# Fitting a helical minibinder to an ABM domain-containing protein

The site posed a problem of mixed chemistry. Nonpolar side chains lay among charged ones, across helices, a proline-containing loop and a strand with exposed backbone groups. A binder had to cover the greasy parts without leaving polar atoms buried and unpaired.

The target was an ABM domain-containing protein, or possibly one domain of it, from unclassified candidate division NC10. All structures and binding effects described here came from computation, and none was measured.

Target sequence: MTEPLTVIARARAKPGKESALEAALQALLLPTHQEPGCLFYALHRCNDIPGQFVTYERWASREALDAHLASVHVQALLSKLDALLAEPPEIVTYSVVSGGLPEKMRIG

Starting sequence of the 82-residue binder: DDDDDDDESFAKNREIFLDLKEEYKELYEKADSSKRRKIAAFADAVRLLFRGFRAAEKKGNPELAGLIIRFLERILERIKAQ

Folding the sequences together gives this model.
């Protein structure tokens, strides 16, 4: 049994490409939610920086995340992102630190 | 010969991928502590892309492998520009 992963992925659009980037990221939501290893996946728009987005994600395992990256829907996204992103995306994995009230720490 | 064989595309992609992987490691090893922190900001993205390349090879998806190489190249370009 493998440990779940939290992933926070950040992307920033080229000037003038903000709506196109949002649409491309939004189109990934439903196919990603259908992956058996996807525990949580939600797109967020930065309130203060136009064209900056994050996805807050939970994956059942590293193997689940690897399968996601190899999926046809991620392949389609990657082909669009090269033209839309101002810089390479930042993708960071995290583990939950224990403590606090469990109901305030659960995701999804 | 108009055959663009997937096996031949993977051989080219694997050679390029291995070169990029080595270059990333060398940039980190040669960097001072300030530059290492900047390189480390890309570490999880690079690790995920390394995993993605291996998955693309196993699934026989050379187009994804090529796209992953392009993202790795852009990360290295950004690191070198700093």
């Amino acid at each position: 049994m493998t440990e779940p992963l939290t992933v926070i992925a950040r992307a920033r659009a080229k000037p003038g490409k903000e709506s196109a980037l949002e649409a491309a990221l939004q189109a990934l939501l439903l196919p990603t939610h259908q992956e058996p290893g996807c525990l949580f996946y939600a797109l967020h728009r930065c309130n203060d920086i136009p064209g900056q987005f994050v996805t807050y994600e939970r994956w059942a395992s590293r193997e689940a995340l690897d399968a996601h990256l190899a999926s046809v829907h991620v392949q389609a996204l990657l082909s669009k992102l090269d033209a839309l992103l101002a810089e390479p995306p930042e993708i960071v994995t995290y583990s939950v630190v224990s403590g606090g009230l469990p109901e305030k720490m659960r995701i999804g | 010969d108009d055959d663009d064989d997937d096996d031949e595309s993977f051989a080219k992609n694997r050679e390029i991928f291995l070169d990029l992987k080595e270059e990333y490691k060398e940039l980190y090893e040669k960097a001072d502590s300030s530059k290492r922190r900047k390189i480390a900001a890309f570490a999880d993205a690079v690790r995920l892309l390394f995993r993605g390349f291996r998955a693309a090879e196993k699934k026989g998806n050379p187009e994804l492998a090529g796209l992953i190489i392009r993202f790795l190249e852009r990360i290295l370009e950004r690191i070198k520009a700093q």

The binder faced the target with its second and third helices and the loop between them. Each mutant carried one mutation on the running best, the top design up to that point, and was compared with it.

## Contacts at target Arg62 and the proline loop

Arg47Trp replaced an arginine in binder helix 2 that only grazed target Arg62. The mutant was predicted to hold the target about as tightly as the starting design. Its model was too uncertain to place the tryptophan, so the contacts offered no explanation, and Arg47 stayed.

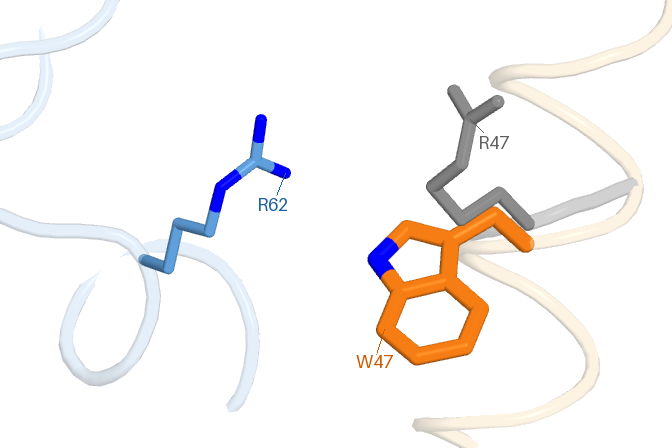
Arg47Trp beside target Arg62, with the old side chain in gray, the new one in orange and the target in blue. Throughout, dashed lines are the polar contacts of just the one model drawn; the text counts only contacts that most of the models share.

Phe71Val shrank a helix 3 side chain that had rested against target Leu78, Leu81 and Pro89. In predicted binding, this was a large improvement, and the mutant became the running best. Valine kept only the Pro89 contact, while binder Asp44 gained a hydrogen bond to target Thr93. The phenyl ring may have been too bulky for this spot, keeping the rest of the binder from settling.

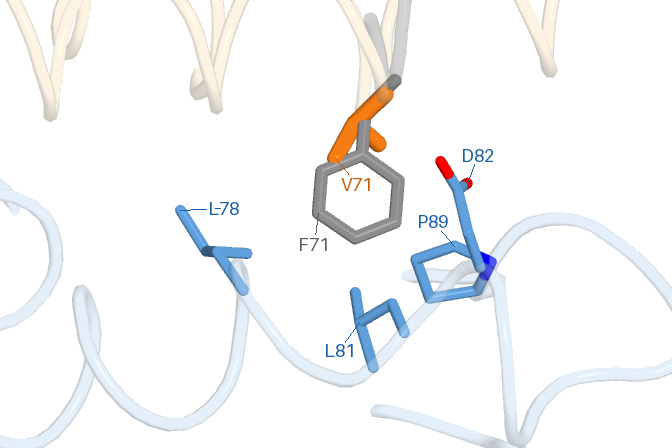
Phe71Val among target Leu78, Leu81, Asp82 and Pro89.

Ile75Asn put an amide where the helix 3 isoleucine had lain against target Pro88. Its computed affinity trailed that of the running best by a wide margin, and Ile75 was retained. No reliable bound arrangement emerged. A proline ring offers no hydrogen-bonding partner, so asparagine probably gave up nonpolar contact and gained nothing for the water it shed.

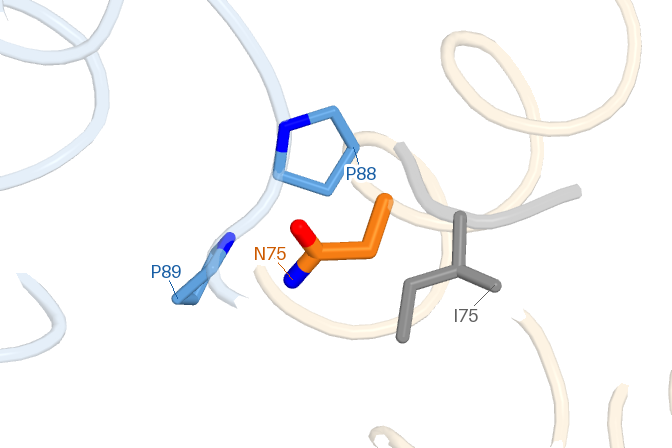
Ile75Asn next to target Pro88 and Pro89.

## The strand edge and the helical face

Ala45Thr altered a helix 2 residue that touched target Ile91 and shared a backbone-to-backbone hydrogen bond with it. The mutation was predicted to enhance affinity and was carried forward alongside Val71. Threonine preserved both interactions and added a hydrogen bond from its side chain to the Ile91 backbone. Its hydroxyl likely helped by satisfying another polar group on the strand.

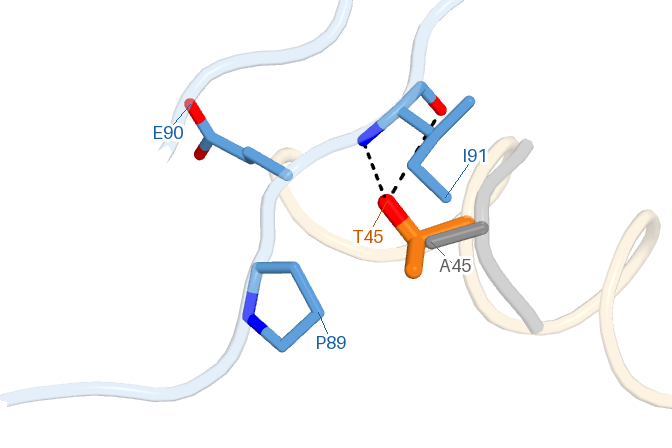
Ala45Thr against target Pro89, Glu90 and Ile91.

Leu64Tyr enlarged a helix 3 residue that had sat on target Ala70 and Gln75. The modelled binder held on far more loosely than the running best, and the mutation was dropped. Tyrosine kept those contacts, reached target Leu69 and Leu78, and hydrogen-bonded to the Leu69 backbone. The extra contacts did not account for the loss, though fitting a rigid ring here may have strained the interface.

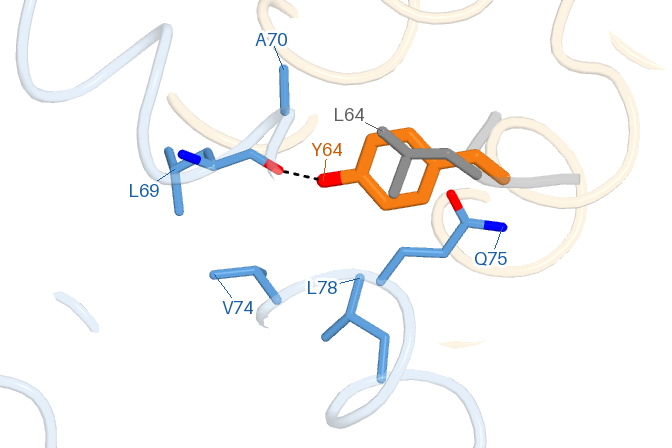
Leu64Tyr among target Leu69, Ala70, Val74, Gln75 and Leu78.

Thr45Val swapped a methyl for the hydroxyl of the binder threonine, which touched target Ile91 and made two hydrogen bonds to its backbone. The prediction was a severe regression, so Thr45 remained. The mutant could not be placed with confidence. Since the two side chains are nearly the same shape, the hydroxyl probably mattered: a methyl would crowd the polar backbone without bonding to it, a problem the smaller alanine had avoided.

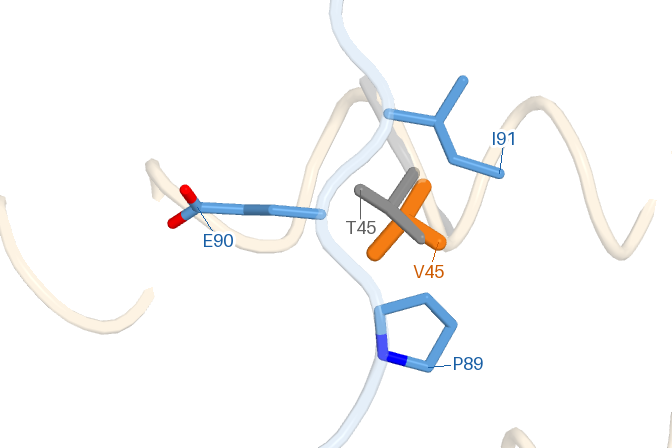
Thr45Val laid onto the earlier design's pose, near target Pro89, Glu90 and Ile91.

## Charged neighbors and nonpolar packing

Arg51Glu reversed the charge of a helix 2 residue that formed a salt bridge with target Asp66 and also lay against the like-charged target Arg62. Expected affinity fell far below that of the running best, and Arg51 was kept. Glutamate ended up close to Asp66 and made no bridge to Arg62. An attraction had apparently become a repulsion, suggesting that Asp66 set the charge preference here.

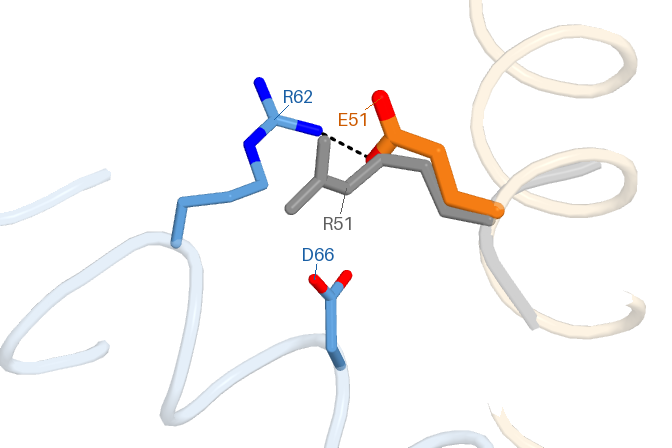
Arg51Glu near target Arg62 and Asp66.

Arg74Ala removed a helix 3 side chain that was salt-bridged to target Asp82. The mutant was predicted to preserve affinity, which left the running best unchanged. Alanine merely brushed target Pro88. The lost bridge seemed to be worth little, perhaps because binder Arg70 could also pair with Asp82.

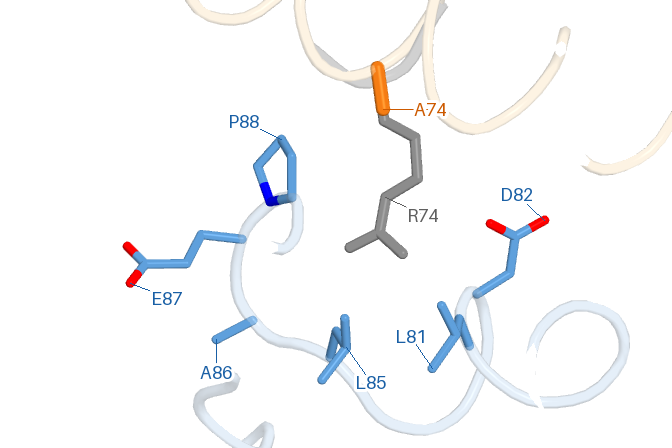
Arg74Ala near target Leu81, Asp82 and the loop from Leu85 to Pro88.

Leu64Val shortened the binder leucine lying on target Ala70 and Gln75. The predicted hold was looser than that of the running best, and leucine stayed. Valine touched the same two residues, but binder Asp44 and Lys59 lost their hydrogen bonds to the backbones of target Thr93 and Ala70, respectively. With tyrosine also disfavored, leucine's size and shape may have set the spacing for other contacts.

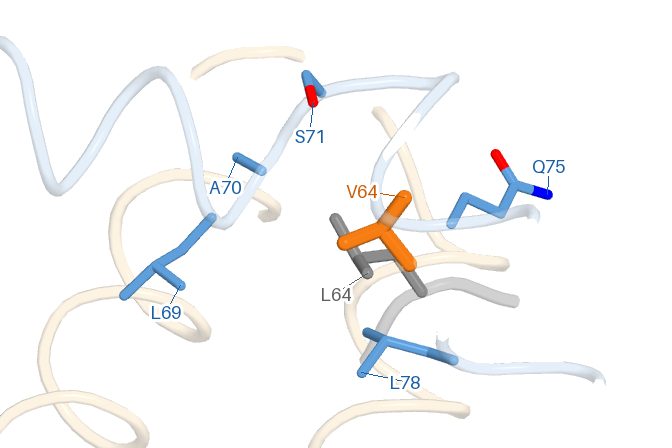
Leu64Val among target Leu69, Ala70, Ser71, Gln75 and Leu78.

Arg78Trp replaced a helix 3 arginine that formed a salt bridge with target Glu87 and leaned on target Pro88. Computed binding improved, and Trp78 joined Val71 and Thr45 in the running best. Tryptophan gave up the bridge and lay against both residues. Aromatic rings pack well on proline, and that broad contact plausibly outweighed an ion pair weakened by water.

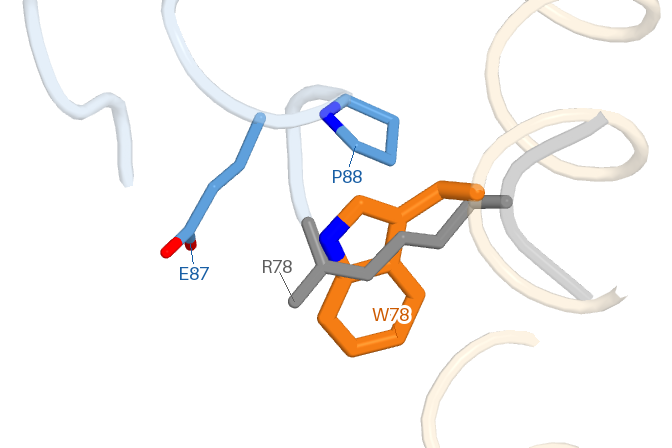
Arg78Trp against target Glu87 and Pro88.

## Target Ile91, target Leu78 and binder helix 1

Thr45Asp introduced a charge where the binder threonine touched target Ile91 and hydrogen-bonded to its backbone. The modelled affinity trailed the running best badly, and the mutation was discarded. No dependable pose was obtained. A carboxylate is costly to bury, cannot donate a hydrogen bond as a hydroxyl does, and may have been repelled by nearby target Glu90.

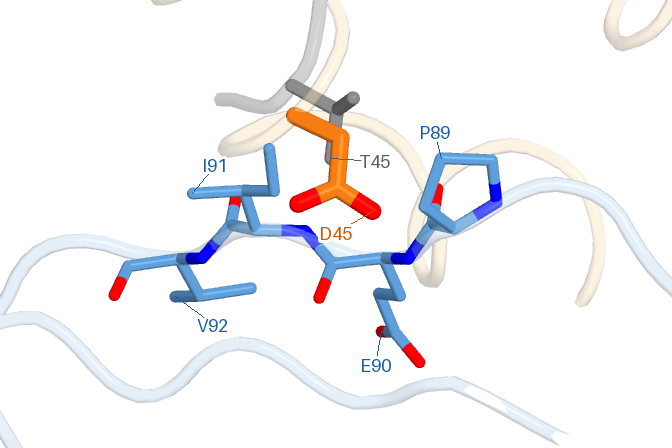
Thr45Asp laid onto the earlier design's pose, beside target Pro89, Glu90, Ile91 and Val92.

Leu67Thr made a helix 3 residue smaller and more polar where it met target Leu78 and Ser79. It was predicted to lower affinity sharply, so Leu67 stayed. Threonine touched both residues, but the surroundings shifted. Binder Arg70 lost its packing and salt bridge with target Asp82, binder Val71 moved from target Pro89 to Leu78, and binder Leu48 picked up target Leu69. Leucine's bulk probably helped keep helix 3 seated.

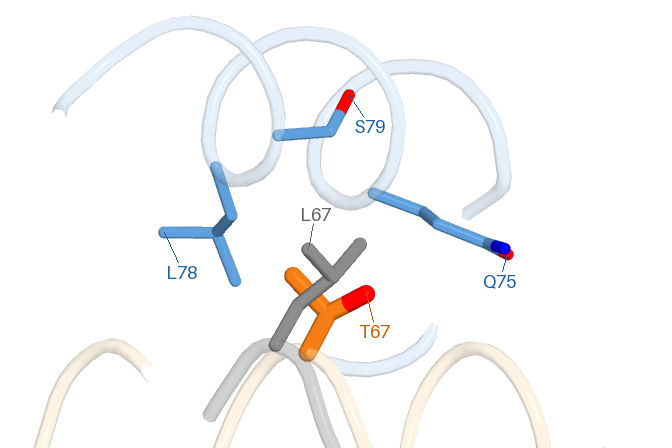
Leu67Thr near target Gln75, Leu78 and Ser79.

Tyr28Val changed a residue in binder helix 1 that had no persistent contact with the target. The mutant was expected to bind about as tightly as the running best and was not adopted. Valine made no lasting contact either, consistent with a position outside the interface.

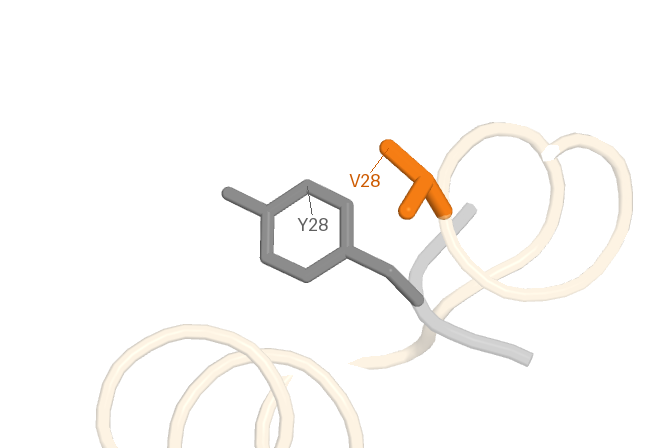
Tyr28Val, with no target residue close enough to be drawn.

## Target Gln75, Asp82 and Thr93

Leu64Val was tried again, now in the binder carrying Trp78, where the leucine still rested on target Ala70 and Gln75. The computed result was a large regression, and Leu64 was retained. Valine kept both contacts, and binder Glu63 gained a hydrogen bond to target Gln75. However, binder Lys59 and Arg74 lost hydrogen bonds to the backbones of target Ala70 and Leu85, respectively, and binder Arg70 no longer packed against target Asp82. The Lys59 bond had vanished in both valine mutants, supporting the idea that leucine positioned its neighbors.

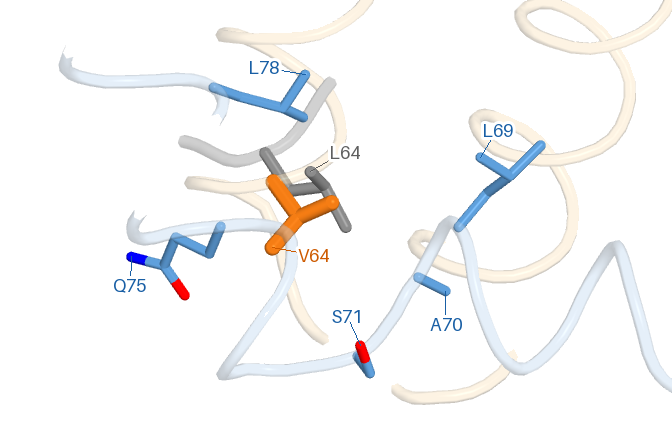
Leu64Val in the Trp78 binder, among target Leu69, Ala70, Ser71, Gln75 and Leu78.

Arg70Glu reversed the charge of a helix 3 residue that lay against target Asp82 in a salt bridge. Its predicted affinity fell short of the running best, and it was set aside. Glutamate made no stable target contact. Binder Phe42 also lost touch with target Glu90, and binder Arg74 lost its bond to the target Leu85 backbone. Repulsion from Asp82 was a likely cause.

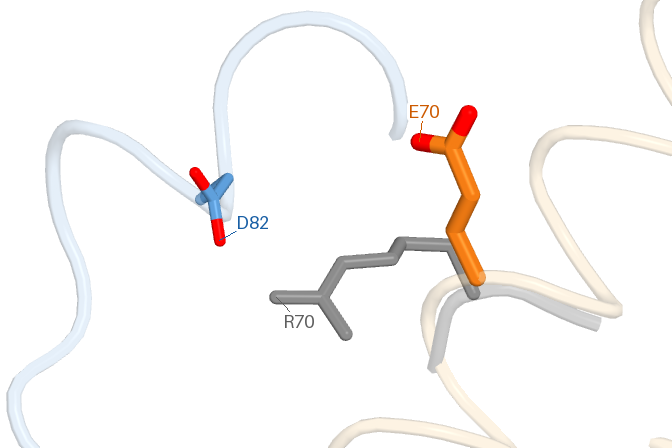
Arg70Glu near target Asp82.

Asp44Gln replaced a helix 2 aspartate that touched target Val92 and hydrogen-bonded to both the backbone and side chain of target Thr93. The mutation was predicted to lower affinity, and Asp44 remained. Glutamine kept the Val92 contact but neither hydrogen bond. The short carboxylate seemingly matched the two donors of Thr93 better than a longer, neutral amide could.

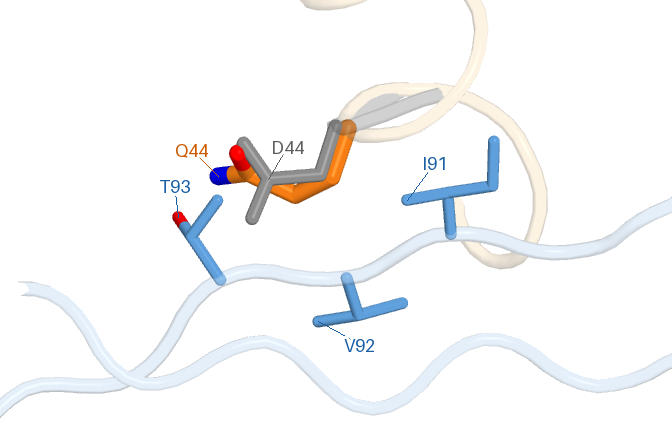
Asp44Gln beside target Ile91, Val92 and Thr93.

Arg70Lys kept the positive charge of the binder residue that packed and paired with target Asp82. The mutant was modelled to hold on about as tightly as the running best, so arginine stayed. Lysine only skimmed Asp82. This suggested that the close salt bridge was dispensable, and that glutamate had suffered mainly from its negative charge.

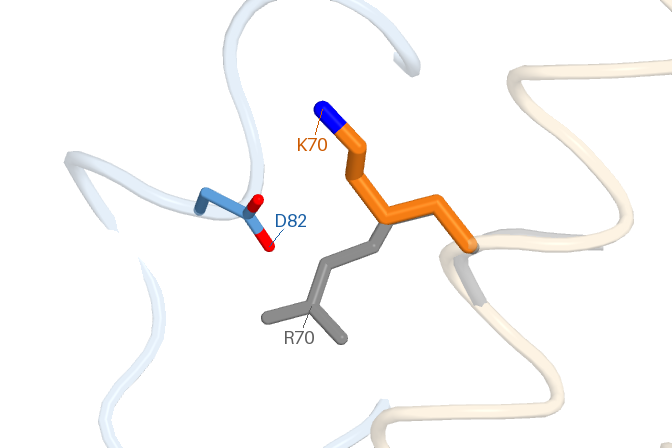
Arg70Lys near target Asp82.

## What the target asked of a binder

The best design overall carried Ala45Thr, Phe71Val and Arg78Trp. It was predicted to bind far better than the starting design, with a confidently modelled interface.

Final sequence: DDDDDDDESFAKNREIFLDLKEEYKELYEKADSSKRRKIAAFADTVRLLFRGFRAAEKKGNPELAGLIIRVLERILEWIKAQ

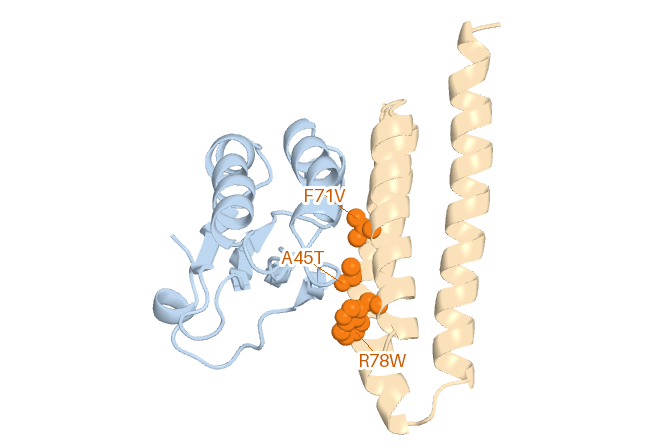
The whole final complex, with the target in pale blue, the binder in pale orange and the side chains that differ from the start as orange spheres.

Along the target strand, the predictions favored short, precisely placed hydrogen-bonding groups: binder Thr45 at target Ile91 and binder Asp44 at target Thr93. Valine or aspartate at position 45, and glutamine at 44, were disfavored.

On helix 3, they favored nonpolar side chains of fitting size. Binder Leu64 suited target Ala70 and Gln75, and binder Leu67 suited target Leu78 and Ser79. At the proline loop, the preferred binder residues were a compact Val71 on target Pro89, with Ile75 and Trp78 on target Pro88. Tyrosine or valine at 64, phenylalanine at 71, and small polar residues at 67 or 75 were choices to avoid.

Among the charges, the predictions favored binder Arg51 opposite target Asp66, and arginine or lysine at binder position 70 near target Asp82. The Arg74 salt bridge appeared optional, and the Arg78 bridge was worth trading for an aromatic ring. What the target tolerated poorly in the models was glutamate at 51 or 70, facing its own aspartates.